# A helical minibinder against a bacterial glycosyltransferase family 28 N-terminal domain-containing protein

Target sequence: MRVLITAGGTGGHIYPALAIASYLRERHLANRILWIGGRRKLEMELLRSQGFDFKQIKASPFPRASWQKWIGFPFKLFLSFFQSFLILLQFRPTVVIGMGSFHSYPVVMLAFFFGIRSLVCEQNASFSLTNKFLLPYVSKIATPAFLKQIKTFLKG

Starting binder, 94 residues: EKSEKLFSRLEKMLELGVKLVKEYVKEALKEGDVDPEEVMEIFYLSFVQALIMVMFYMMLVGDKKNGEKAIKLLKEHFKELYEIMKELMKKEEK

The site on the target was largely helical and rich in aromatic side chains. The binder's first helix lay along the target's Phe112, Phe113, Pro136 and Tyr137. Its second helix ran from the target's Arg64 and Trp70, past Tyr105 and Phe133, to a cluster formed by Phe78, Phe81, Phe82 and Phe85.

All structures and binding outcomes here were computed, and none was measured. Each mutant was built on the running best, initially the starting binder, and compared with it. Substitutions always refer to the binder.

## The first helix, from Lys132 to Phe113

Y24F removed the hydroxyl from a tyrosine that only grazed the target's Lys132. Predicted binding was essentially unchanged, and the starting binder stayed in place. Phe24 made no consistent contact with the target, so there was probably little here to gain or lose.

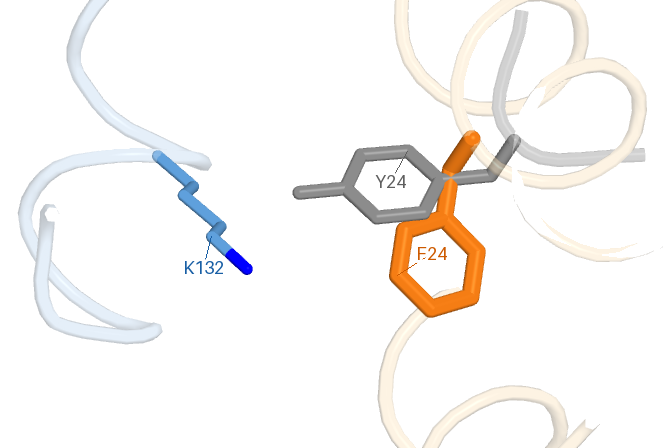
Y24F beside the target's Lys132, with the old side chain in gray, the new one in orange and target residues in blue. These views use one predicted model apiece and draw its polar contacts as dashes; the description keeps to bonds found in a majority of the models.

M13Y and L20K came together. Met13 had nestled among the target's Met109, Phe112, Phe113 and Tyr137, while Leu20 rested on Phe133 and Pro136. The pair was predicted to weaken binding and was dropped. Tyr13 no longer reached Phe113, Lys20 traded its partners for the target's Lys132, and the binder's Glu38 lost its salt bridge to that lysine. A rigid ring in a tight space or two neighboring positive charges could each have been responsible.

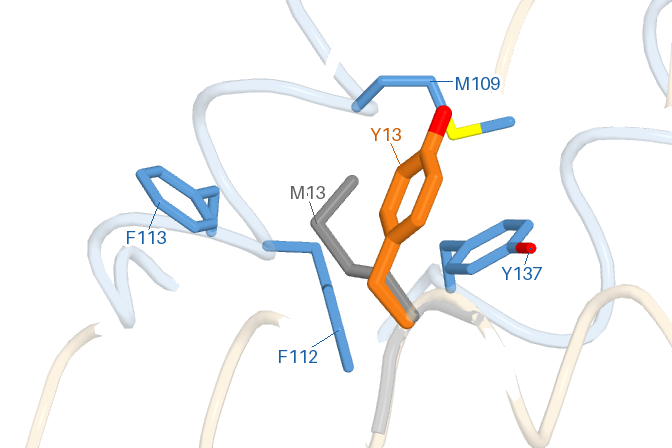
M13Y among the target's Met109, Phe112, Phe113 and Tyr137.

## The second helix, near Phe133, Trp70 and Pro74

I42Y put a large ring in place of an isoleucine that leaned on the target's Phe133. The mutant was predicted to bind about as well as the running best and was not kept. Tyr42 touched the target's Leu129 instead, perhaps exchanging one hydrophobic contact for another of similar worth.

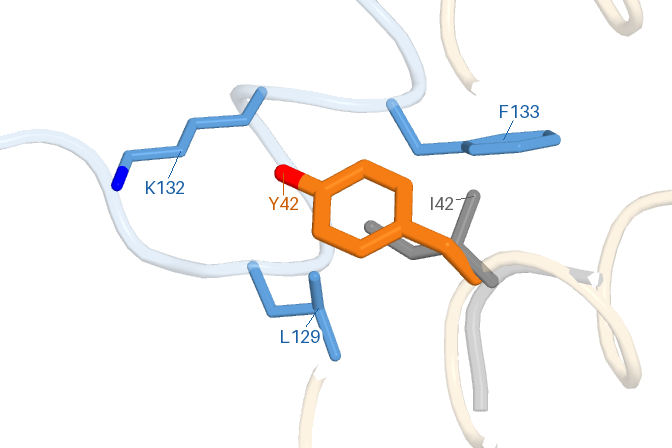
I42Y with the target's Leu129, Lys132 and Phe133.

E41D shortened an acidic side chain that lay against the target's Arg64 and Trp70. This made no clear difference to predicted binding, and glutamate stayed. Asp41 met the target's Phe62 instead, suggesting that the original contacts were replaceable.

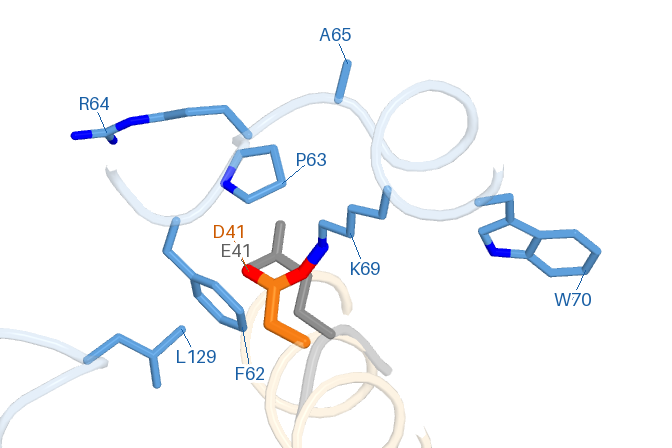
E41D near the target's Phe62, Arg64, Trp70 and Leu129.

V48I added a carbon to the valine facing the target's Pro74. Binding was predicted to hold steady, so valine was retained. Ile48 touched the same proline, and the extra bulk apparently fitted without adding anything useful.

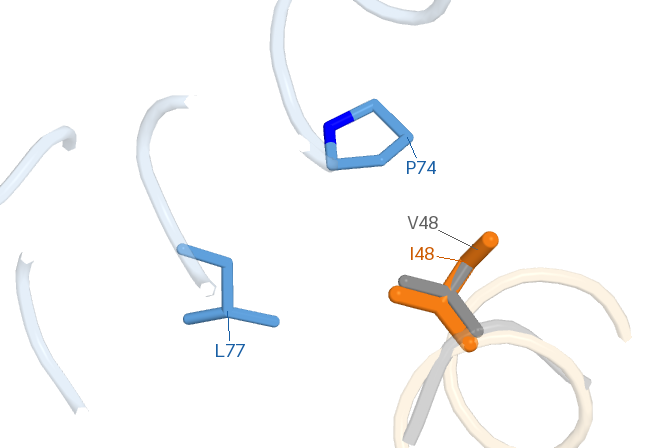
V48I with the target's Pro74 and Leu77.

## The patch around Phe112 and Phe113

R9F replaced an arginine that stretched across the target's Phe113, Phe114 and Gly115. The substitution was predicted to impair binding severely and was discarded. Phe9 kept Phe113 and Gly115 but lost Phe114, a small change that hardly explains so large an effect. This spot, where a target helix ends and exposes backbone carbonyls, may suit a polar side chain better than a hydrophobic ring.

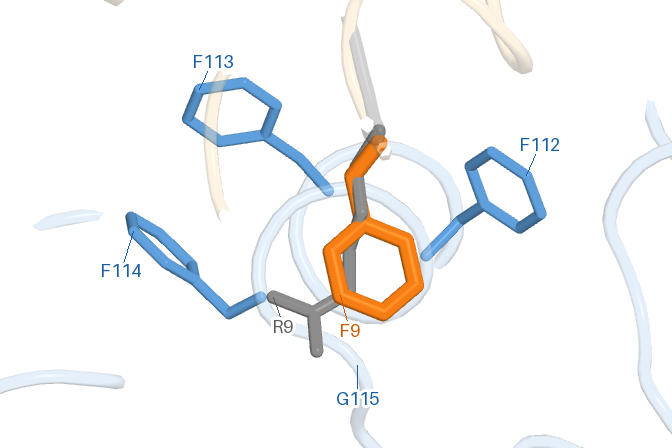
R9F beside the target's Phe112, Phe113, Phe114 and Gly115.

M13I placed a branched side chain where methionine had contacted the target's Met109, Phe112, Phe113 and Tyr137. It was predicted to strengthen binding, and this mutant became the running best. Ile13 kept all those partners, along with the backbone hydrogen bond to Tyr137. Nearby, the binder's Arg9 left Phe114 and Gly115 and gained a hydrogen bond to the backbone of Phe112. Compact and less flexible than methionine, isoleucine may have filled the same hollow with less loss of freedom.

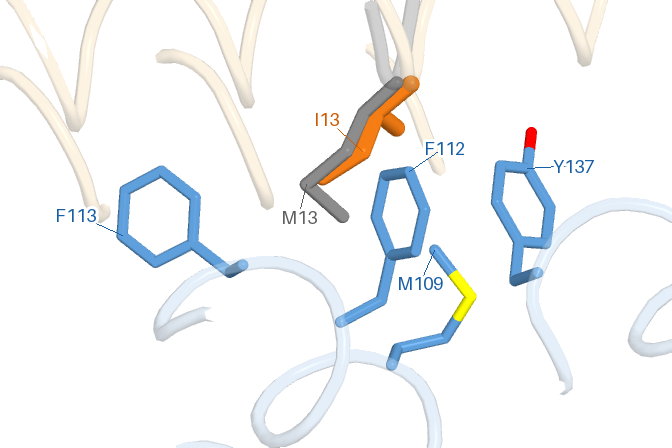
M13I among the target's Met109, Phe112, Phe113 and Tyr137.

## Across both helices, from Trp70 to Tyr137

E41Q and Y44F removed a charge and a hydroxyl. Glu41 by now only brushed the target's Pro63, Arg64, Trp70 and Leu129. Tyr44 lay against Trp70, Phe73 and Pro74 and hydrogen-bonded to the Trp70 backbone. Predicted binding stayed level, and neither substitution was carried forward. Phe44 preserved the ring contacts without the hydrogen bond, while Gln41 bonded to the backbone of Pro63 and touched Leu129. Either the tyrosine's bond mattered little or the new one made up for it.

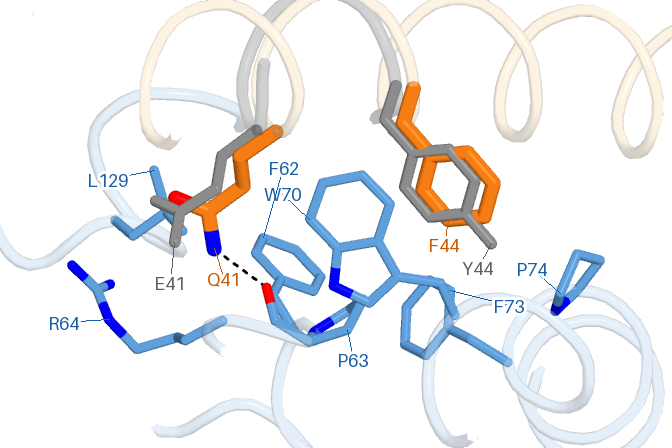
Y44F and E41Q with the target's Pro63, Trp70, Phe73, Pro74 and Leu129.

L45F and F56Y enlarged two hydrophobic residues. Leu45 had sat among the target's Phe62, Phe73, Leu129 and Phe133, and Phe56 against Phe78, Phe82, Phe85 and Leu110. Together they were predicted to weaken binding sharply and were rejected. Phe45 lost Leu129. Tyr56 lost Leu110, picked up Phe81 and hydrogen-bonded to the backbone of Phe82. Crowding at position 45 and a hydroxyl in greasy surroundings were both plausible causes, which this mutant could not separate.

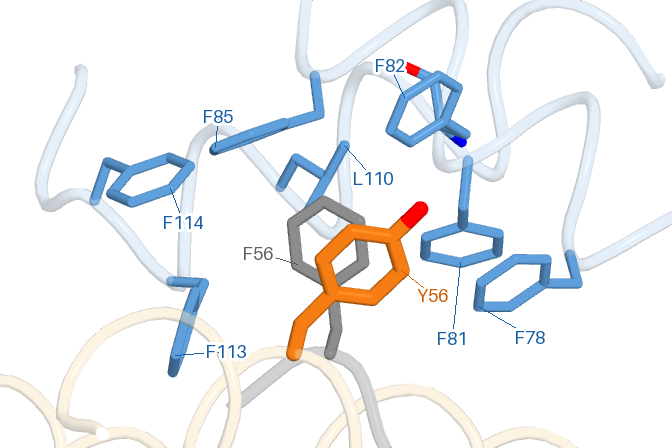
F56Y with the target's Phe78, Phe81, Phe82, Phe85 and Leu110.

R9N shortened the arginine that touched the target's Phe112 and Phe113 and bonded to the Phe112 backbone. No real change in binding was predicted, and arginine remained. Asn9 touched Phe113 and bonded to that residue's backbone instead. Set beside R9F, this suggested that polarity mattered more here than length or positive charge.

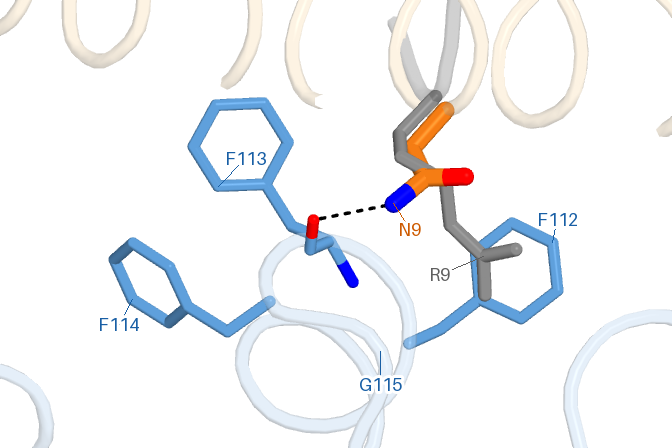
R9N beside the target's Phe112, Phe113, Phe114 and Gly115.

L20F was paired with Q49E. Leu20 had covered the target's Phe133 and Pro136, while Gln49 hydrogen-bonded to Tyr105 and Tyr137 and touched Met109 and Phe133. The mutant's predicted binding matched that of the running best, which stayed in place. Phe20 added a contact with Lys132, and Glu49 lost Phe133 but kept its bonds to both tyrosines. A carboxylate can accept hydrogen bonds from tyrosine hydroxyls, which may be why the charge was tolerated.

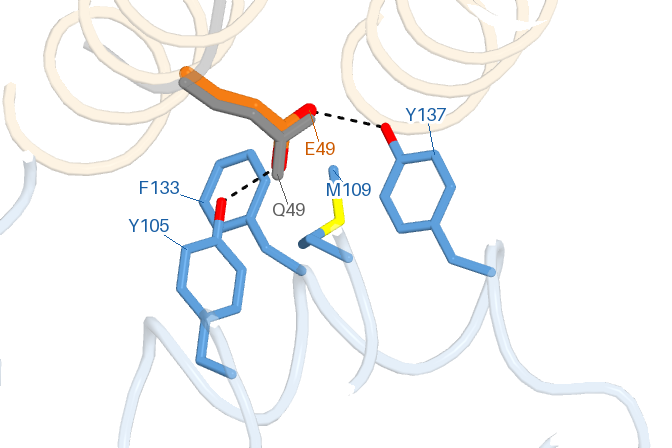
Q49E with the target's Tyr105, Met109, Phe133 and Tyr137.

L20Q and Y44L replaced the leucine on the target's Phe133 and Pro136 and the tyrosine on Trp70, Phe73 and Pro74. This combination was predicted to improve binding and became the running best. Gln20 kept the leucine's partners and added a hydrogen bond to the Phe133 backbone. Leu44 gave up the tyrosine's contacts, including its bond to Trp70, and met Phe62. The binder's Glu37 now reached Arg64 and Trp70, and its Tyr24 reached Leu129. The new bond or a reseating of this end of the interface could have helped, but neither substitution was tested alone.

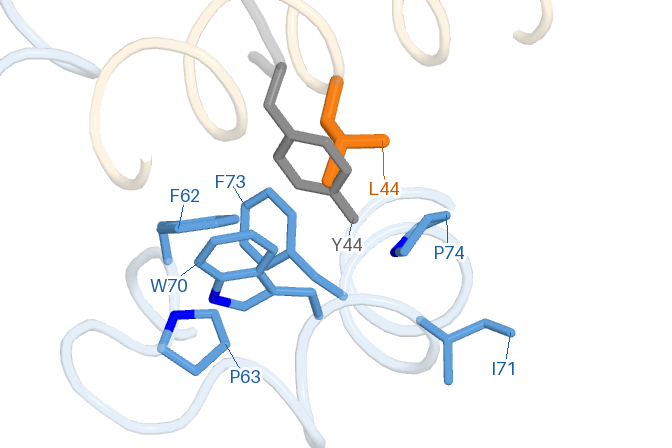
Y44L near the target's Phe62, Trp70, Phe73 and Pro74.

R9N was then combined with Q20F. Arg9 had lain along the target's Phe112, Phe113 and Gly115, and Gln20 had touched Pro136 and bonded to Phe133. Binding was predicted to be much the same, so both original residues stayed. Asn9 again bonded to the Phe113 backbone, while Phe20 lay against Leu129, Lys132 and Phe133 with no hydrogen bond. The glutamine's bond therefore seemed dispensable, perhaps because broader hydrophobic contact could replace it.

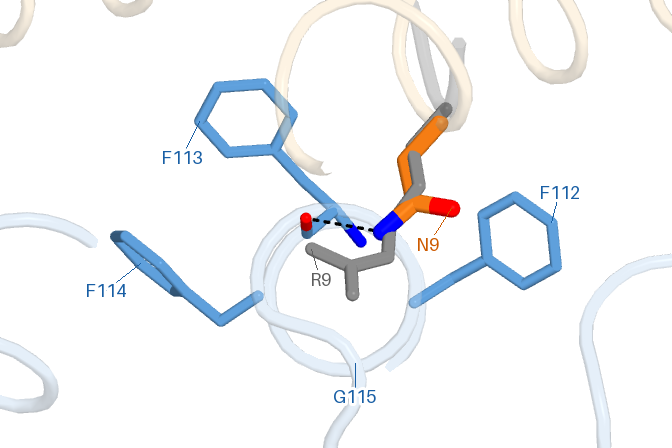
R9N with the target's Phe112, Phe113, Phe114 and Gly115.

## The region around Phe73, Leu129 and Phe133

L45F and S46E changed adjacent residues. Leu45 now sat among the target's Phe73, Tyr105, Thr130 and Phe133, and Ser46 touched Phe133. A large loss of binding was predicted, and the mutant was set aside. Phe45 gained Phe62 and Leu77 but lost Thr130, and Glu46 found no lasting partner. The binder's Gly17 also lost its backbone bond to the target's Tyr137, hinting that the disturbance had spread to the first helix.

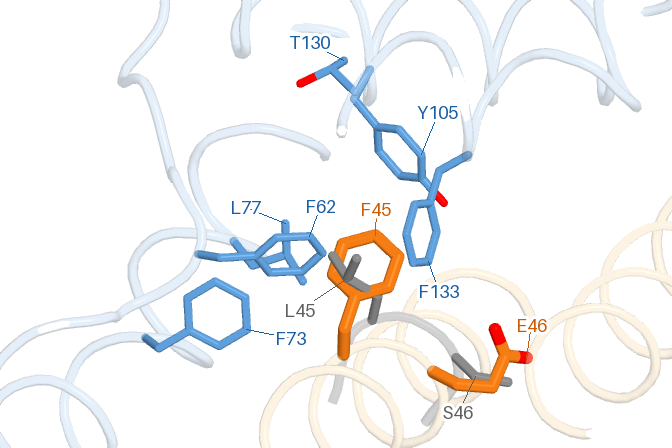
L45F and S46E with the target's Phe62, Phe73, Leu77, Tyr105, Thr130 and Phe133.

L45F with V48I altered the same leucine and the valine a turn away, which touched the target's Pro74 and Leu77. These too were predicted to impair binding greatly and were not kept. Phe45 gained Phe62 and Leu77 while losing Thr130 and Phe133, and Ile48 touched Phe73 and Pro74. Since V48I alone had been neutral in the starting binder, the phenylalanine was the likelier cause.

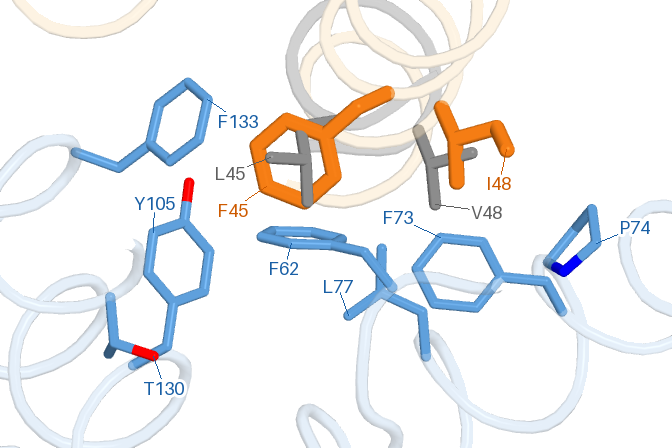
L45F and V48I with the target's Phe62, Phe73, Pro74, Leu77, Tyr105 and Phe133.

L44Y and L45F restored tyrosine in place of the leucine touching the target's Phe62 and enlarged its neighbor between Phe73 and Phe133. The pair was predicted to weaken binding drastically, leaving the running best unchanged. Tyr44 recovered its bond to the Trp70 backbone, while Phe45 again gained Phe62 and lost Thr130. L45F was never tested alone, but every mutant carrying it fared far worse in the predictions, whatever its partner. The ring was probably too bulky to let the helix settle.

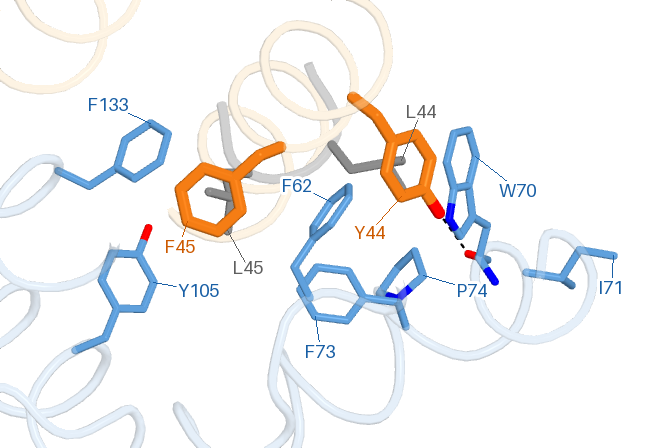
L45F and L44Y with the target's Phe62, Trp70, Phe73, Pro74, Tyr105 and Phe133.

L10W and Y24F changed a leucine that scarcely reached the target's Phe113 and a tyrosine now resting on Leu129. They were predicted to weaken binding and were dropped. Trp10 still only skimmed Phe113, and Phe24 kept Leu129 and added Phe133. Elsewhere, the binder's Glu37 and Glu38 lost interactions with the target's Arg64. The earlier neutral result for Y24F pointed toward the bulky tryptophan, but only tentatively, because position 24 had since gained a partner.

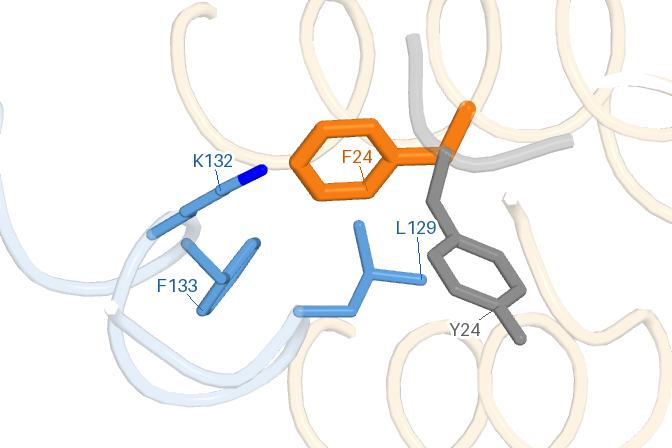
Y24F with the target's Leu129, Lys132 and Phe133.

## The resulting interface

The best design overall carried M13I, L20Q and Y44L. It was predicted to bind far more strongly than the starting binder, and its interface was modelled with confidence.

Final sequence: EKSEKLFSRLEKILELGVKQVKEYVKEALKEGDVDPEEVMEIFLLSFVQALIMVMFYMMLVGDKKNGEKAIKLLKEHFKELYEIMKELMKKEEK

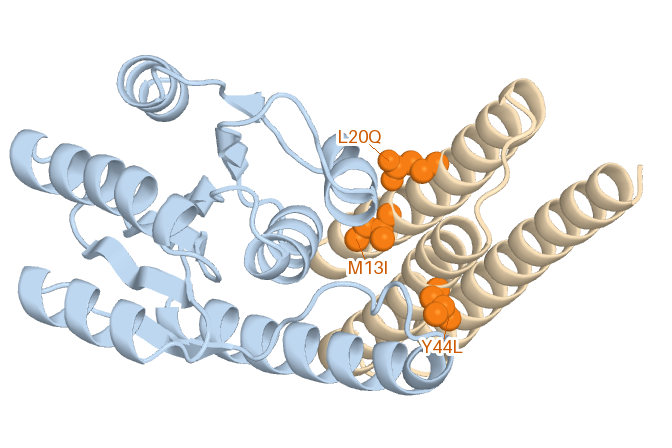
The whole final complex, with the target in pale blue, the binder in pale orange and the side chains that differ from the start as orange spheres.

## What the target wants

The predictions favored compact aliphatic side chains against this aromatic surface. At binder position 13, isoleucine among the target's Met109, Phe112, Phe113 and Tyr137 was the only substitution to help on its own. At position 45, they favored leucine between the target's Phe73, Tyr105, Thr130 and Phe133. The binder's Ile52, Met53, Phe56 and Leu60 covered the phenylalanine-rich stretch from the target's Phe78 to Phe85, though none was varied alone.

Polar groups had specific places. The predictions favored arginine or asparagine at binder position 9, near the backbone of the target's Phe112 and Phe113. At position 49, glutamine or glutamate could bond to the target's Tyr105 and Tyr137. Gln20 and Leu44 were favored as a pair, although phenylalanine at 20 appeared acceptable. Positions 24, 41, 42 and 48 tolerated the single substitutions tried without benefiting.

Above all, the predictions argued against phenylalanine at binder positions 9 and 45. M13Y, L20K, F56Y, S46E and L10W deserve caution too, although each appeared only alongside another substitution. An aromatic target surface did not, in these models, reward extra rings on the binder.